The target is a rhodanese domain-containing protein from Sphingobacteriales: MKTIVVDVRTTDEFNLDGHAEGSVNYPLDKIENYIDSLRQFDKVILVCRSGNRANIARSILLQAGISNIENQGAWQNVSMN

The starting nanobody, numbered sequentially along its chain: QLQLVESGGGLVQAGGSLRLSCTASGSAILMGWFRQGPGKEREFVASIFVSSGSTYYADSVKGRFTISRDNAKNTLYLQMNSLKSEDTAVYYCAALTPEGSGYDGFHWGKGTRVTVSS

The two are predicted to dock like this:
Amino acid sequence: MKTIVVDVRTTDEFNLDGHAEGSVNYPLDKIENYIDSLRQFDKVILVCRSGNRANIARSILLQAGISNIENQGAWQNVSMN
Amino acid sequence: QLQLVESGGGLVQAGGSLRLSCTASGSAILMGWFRQGPGKEREFVASIFVSSGSTYYADSVKGRFTISRDNAKNTLYLQMNSLKSEDTAVYYCAALTPEGSGYDGFHWGKGTRVTVSS
């Protein structure tokens, strides 16, 4: 099972405020550029500061046909099982 | 600094329509609508990317609501059709700017109240 954790915060937030280990930074305003690469994963976990940006990202990915998505809210709360 | 002013809320009967407006004082990358119903957390409704015009919707409103934008007026719209009692909420305009400095990355309006009666 191939899982990716995507942090949709800005690059500055990701690099300066900290991020979950192993997560990648695809900022919300650029997330459409990563749709094709995200198709290769069995599960996509979305995080941001509070969950609001991640909800928009979830809608973008769902509309593109990516179905196994979980919004885990704040990046500090991320869980990989 | 970025100011967002919503309008167009009101009382409407189920099955009816309303159009919300949000005028922005500056530039945004993405604009959208969230709503908060009585006793509920704020939830995503719809968004539009300013440059591409791409639109995205929550499942609960897809097919009933249409988000659009008038670039010349710097105004965001939400056309709400086939309204249900579950749509009763305060609707908030939100904008993501390149600076990303608002609450959780968004600048927020004060909200406009929509009440759907049966």

All structures and binding effects described here come from computational prediction, not laboratory measurement.

Q: The binder's Phe49 rests against target Asp29 and Ile60, while its Ser54 and Gly105 graze target Glu32 and Arg53, respectively. How do Phe49Lys, Ser54His and Gly105Trp together change affinity?

A: They are predicted to lower it sharply. The mutant finds no reliable binding position, and no single substitution can be blamed.

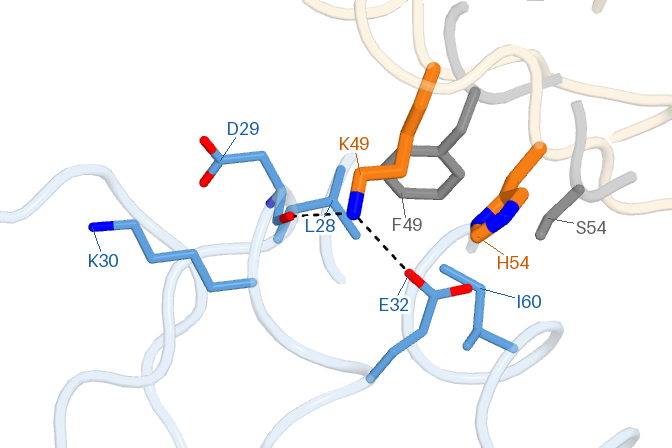
Phe49Lys and Ser54His, with old side chains gray, new ones orange, and target Leu28, Asp29, Lys30, Glu32 and Ile60 blue. Each close-up shows one of several predicted models, with close polar atoms joined by dashes; some don't hold up in repeat predictions, and the text doesn't count them.

Q: Does Phe49Arg alone, replacing the ring against target Asp29 and Ile60, make a better or worse binder?

A: A worse one, by prediction, again with no dependable placement. Arginine could in principle pair with Asp29, but covering nonpolar Ile60 may matter more.

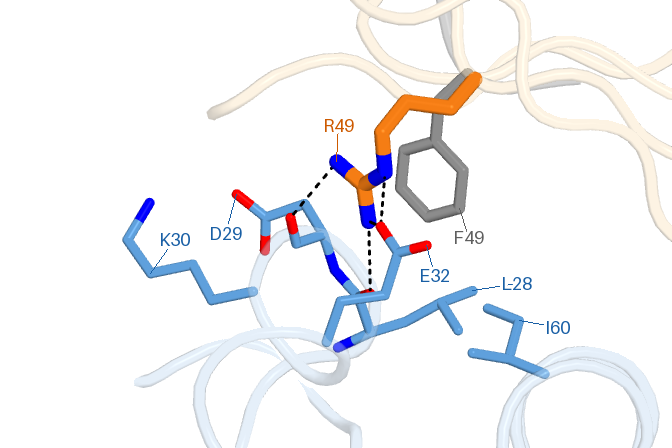
Phe49Arg beside target Leu28, Asp29, Lys30, Glu32 and Ile60.

Q: Binder Ser54 only brushes target Glu32. What is the expected effect of Ser54Arg?

A: Predicted binding stays about the same, so the starting design remains the incumbent. The arginine forms a salt bridge with Glu32, perhaps offset by lost packing against target Leu28 and Asp29.

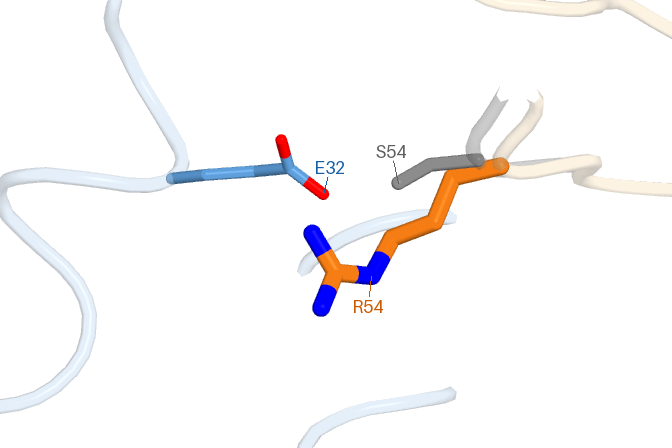
Ser54Arg beside target Glu32.

Q: Binder Ser47 touches target Ile56, binder Phe49 covers target Asp29 and Ile60, and binder Asp104 hydrogen-bonds to target Ser50, Asn52 and Arg53. What do Ser47Tyr, Phe49Pro and Asp104Phe do to the interaction?

A: They greatly loosen it in the model, leaving no credible arrangement. Crowding at 47, a constrained backbone at 49 and lost hydrogen bonds at 104 are all possible causes.

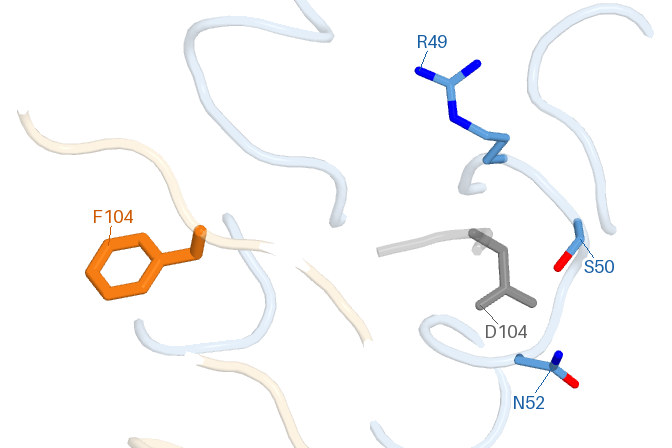
Asp104Phe, overlaid on the earlier design's pose, near target Arg49, Ser50 and Asn52.

Q: What's the verdict on Ser47Ala, which removes a hydroxyl from a residue lying against target Ile56?

A: Favorable: predicted binding is much stronger, and this mutant becomes the incumbent. Alanine keeps the Ile56 contact, and binder Tyr103 now meets target Arg49 and Ser50. A methyl group probably suits the greasy isoleucine better than a polar hydroxyl does.

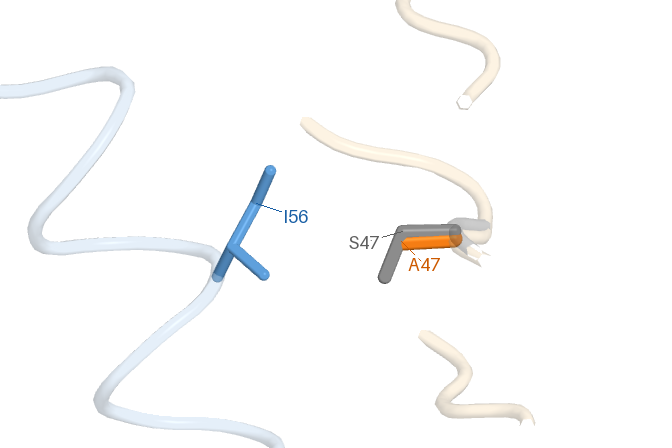
Ser47Ala beside target Ile56.

Q: Binder Ala47 touches target Ile56, binder Pro98 grazes target Thr10, and binder Glu99 has no consistent partner. Which binds more strongly, the incumbent or a mutant with Ala47Ser, Pro98Ser and Glu99Arg?

A: The incumbent, by a wide predicted margin. Ser47 still meets Ile56, Ser98 makes no lasting contact, and Arg99 skims Thr10. Restoring the hydroxyl probably hurts, though the loop substitutions may contribute.

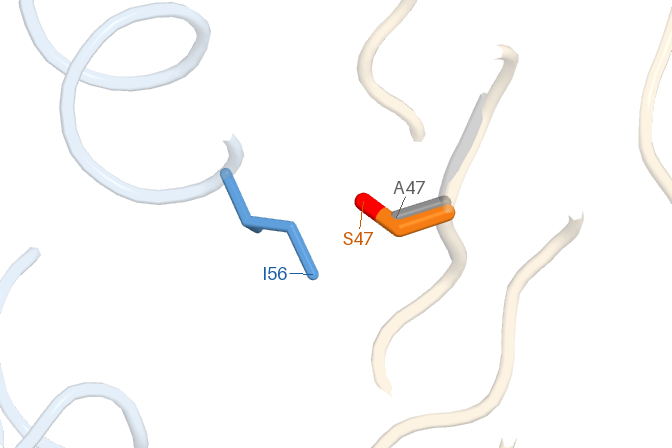
Ala47Ser beside target Ile56.

Q: Binder Gly100 has no regular contact with the target. How does Gly100Leu change affinity?

A: It lowers predicted affinity. Leucine reaches target Thr10 and Glu13, but binder Tyr103 leaves target Arg49 and Ser50, and binder Leu30 leaves target Leu28. The loop may need glycine's flexibility to sit well.

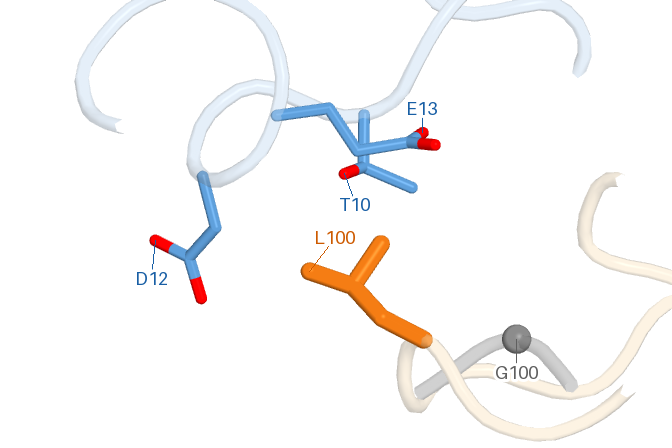
Gly100Leu near target Thr10, Asp12 and Glu13.

Q: Binder Tyr56 hydrogen-bonds to target Glu32 and lies against Ser59, Ile60 and Gln63. Does Tyr56Trp make a better or worse binder?

A: A much worse one, as modelled. Tryptophan keeps the hydrogen bond and packs against Glu32, Ile60 and Gln63, but backbone hydrogen bonds rearrange and binder Ala47 loses target Ile56. The larger ring may push that patch apart in this sequence.

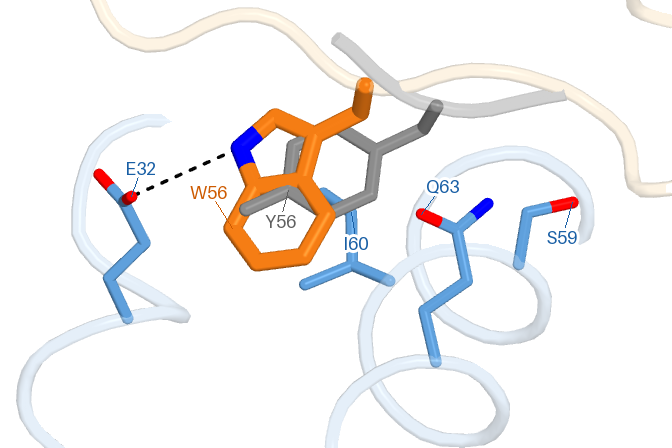
Tyr56Trp among target Glu32, Ser59, Ile60 and Gln63.

Q: What should we expect from Tyr56Ala, which removes the same ring from target Glu32, Ser59, Ile60 and Gln63?

A: Binding is expected to fall steeply. Alanine touches target Ile56 and Ile60, while binder Leu30 and Phe34 lose Ile56. Binder Ser52 picks up a hydrogen bond to Glu32, apparently too little to replace the ring's broad coverage.

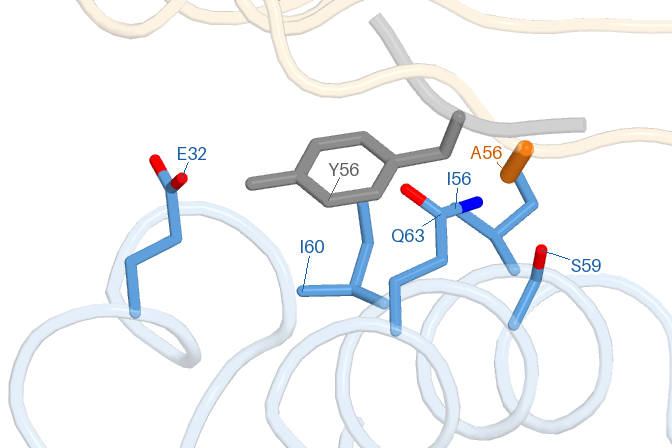
Tyr56Ala among target Glu32, Ile56, Ser59, Ile60 and Gln63.

Q: Binder Ala47 meets target Ile56, binder Tyr56 spans target Glu32, Ser59, Ile60 and Gln63, and binder Phe106 covers target Asn52, Arg53 and Ile56. What do Ala47Val, Tyr56Trp and Phe106Trp do to the interaction?

A: They tighten it in the prediction, giving a new incumbent. Val47 holds Ile56, Trp56 hydrogen-bonds to Glu32, and Trp106 adds a hydrogen bond to Asn52. Valine's longer reach may preserve the contact alanine lost alongside Trp56, but the three contributions cannot be separated.

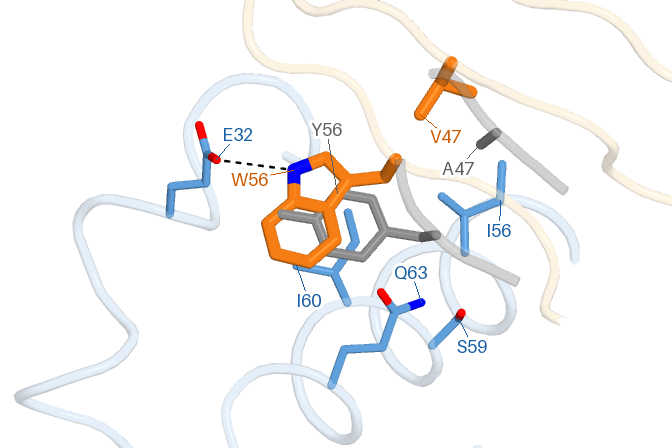
Tyr56Trp and Ala47Val with target Glu32, Ile56, Ser59, Ile60 and Gln63.

Q: Binder Ser54 now hydrogen-bonds to target Glu32, binder Glu99 skims target Thr10, Asp12 and Glu13, and binder Gly100 makes a backbone hydrogen bond to target Arg49. What's the verdict on Ser54Thr, Glu99Lys and Gly100Gln?

A: Unfavorable: far weaker predicted binding. Thr54 merely rests on Glu32, Lys99 finds no stable partner, and Gln100 brushes target Thr10, Glu13 and Arg53. Lost hydrogen bonds, including one from binder Gly102 to Arg49, plausibly explain the drop.

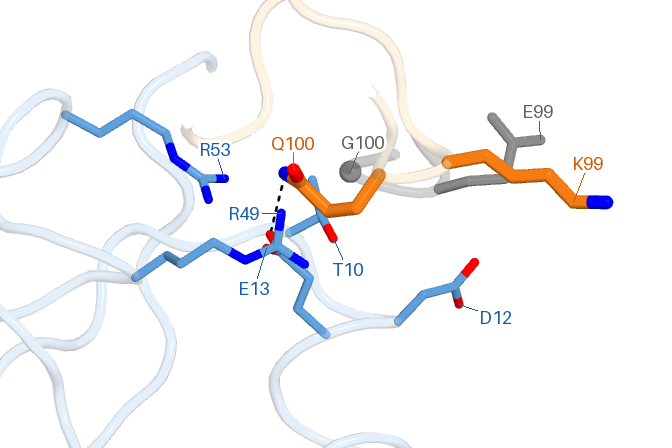
Gly100Gln and Glu99Lys near target Thr10, Asp12, Glu13, Arg49 and Arg53.

Q: Binder Trp56 contacts target Glu32, Ile60 and Gln63, while binder Pro98 and Gly100 make backbone hydrogen bonds to target Thr10 and Arg49. How does a mutant with Trp56Tyr, Pro98Ser and Gly100Leu rank against the incumbent?

A: The incumbent is predicted to bind far more strongly. Tyr56 keeps the same partners, but Ser98 and Leu100 disengage and the binder shifts on the target. That points toward the loop substitutions without isolating either.

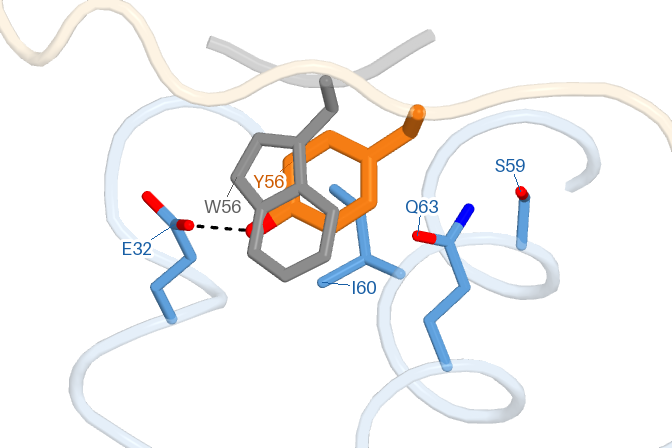
Trp56Tyr among target Glu32, Ser59, Ile60 and Gln63.

Q: Binder Trp56 and Gly100 bond to target Glu32 and Arg49, and binder Trp106 bonds to target Asn52 while covering Arg53 and Ile56. How do Trp56Tyr, Gly100Leu and Trp106Phe change affinity?

A: Computed affinity drops a long way. The binder shifts again: Tyr56 retains its hydrogen bond, Leu100 only grazes target Thr10, and Phe106 keeps just Arg53. Losing glycine is a recurring suspect, though reduced contact at 106 may also matter.

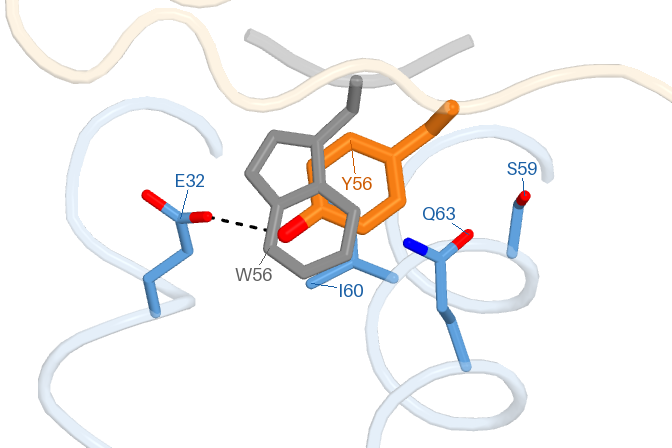
Trp56Tyr beside target Glu32, Ser59, Ile60 and Gln63.

Q: Does Trp106Leu alone, replacing the ring on target Asn52, Arg53 and Ile56, make a better or worse binder?

A: A worse one, according to the prediction. Leucine touches all three residues, but its side chain cannot hydrogen-bond to Asn52. That loss, along with rearranged packing elsewhere, may account for the decline in this sequence.

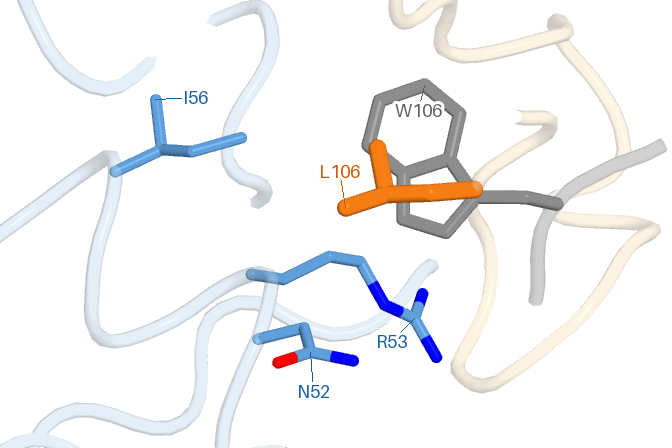
Trp106Leu beside target Asn52, Arg53 and Ile56.

Q: Binder Ser54 and Trp56 both hydrogen-bond to target Glu32, and binder Trp106 to target Asn52. What is the expected effect of Ser54Arg, Trp56Tyr and Trp106Leu together?

A: They are expected to enhance binding, and this mutant becomes the incumbent. Arg54 forms a salt bridge with Glu32, Tyr56 hydrogen-bonds to it, and Leu106 rests on target Asn52 and Arg53. Binder Thr55 and Tyr57 gain backbone hydrogen bonds to target Gln63 and Ser59.

Alone, Ser54Arg was neutral in the starting design and Trp106Leu was unfavorable. A better fit along binder residues 54 to 57 may outweigh the cost at 106, but no single substitution can claim the gain.

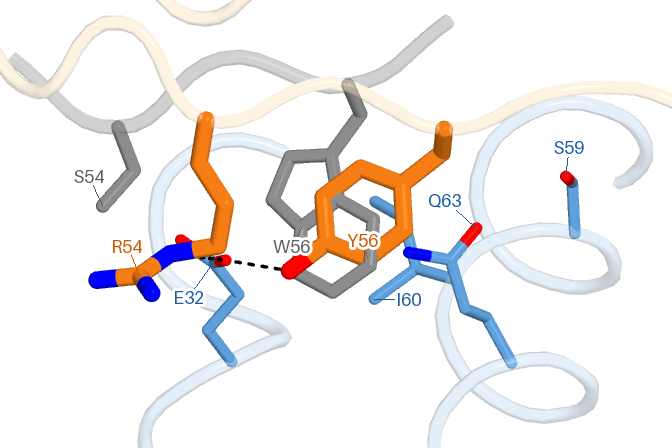
Trp56Tyr and Ser54Arg with target Glu32, Ser59, Ile60 and Gln63.

Q: Binder Arg54 pairs with target Glu32, binder Leu96 lies against target Leu28 and Asp29, and binder Ser101 has no settled contact. What do Arg54Ser, Leu96Asp and Ser101Thr do to the interaction?

A: They loosen the modelled interaction severely. Ser54, Asp96 and Thr101 make only glancing contact with target Glu32, Asp29 and Arg49, respectively. The salt bridge is gone, and a negative charge probably sits poorly beside nonpolar Leu28 and acidic Asp29.

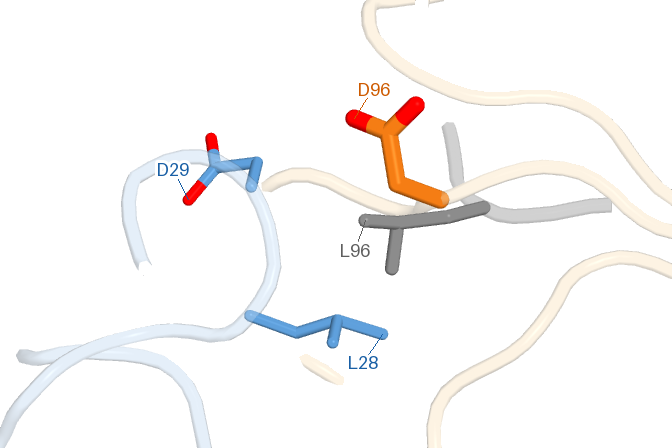
Leu96Asp beside target Leu28 and Asp29.

The best design overall carries Ser47Val, Ser54Arg and Phe106Leu relative to the start, and is predicted to bind far better, with a confidently modelled interface: QLQLVESGGGLVQAGGSLRLSCTASGSAILMGWFRQGPGKEREFVAVIFVSSGRTYYADSVKGRFTISRDNAKNTLYLQMNSLKSEDTAVYYCAALTPEGSGYDGLHWGKGTRVTVSS

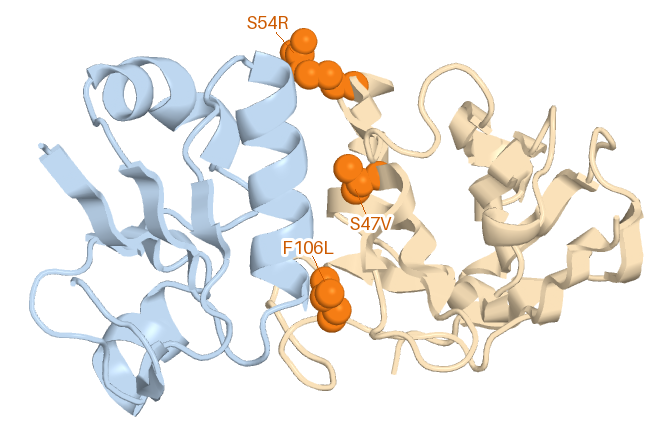
The final complex, with the target pale blue, the binder pale orange, and side chains that differ from the start as orange spheres.

The predictions favor a binder that covers the target's nonpolar Leu28, Ile56 and Ile60 while satisfying the polar residues around them. On the binder, that means a small nonpolar side chain at 47, alanine or valine, joining Phe34 and Phe44 against target Ile56. Binder Phe49 covers target Ile60, and binder Leu30 and Leu96 cover target Leu28.

Binder position 56 does best with an aromatic ring that can hydrogen-bond to target Glu32: tyrosine wins the direct comparison, and tryptophan succeeds only in combination. Arginine at 54 adds a salt bridge to the same glutamate, though it brings no predicted gain alone. Binder Asp104 holds target Ser50, Asn52 and Arg53 in both the starting and final designs, and position 106 accepts different bulky, largely nonpolar residues depending on the other substitutions.

The predictions disfavor positive charge at binder position 49, serine at 47, alanine at 56 and replacing Gly100. Negative charge at 96 and the loss of Pro98 or Asp104 also look risky, although those appear only in combinations.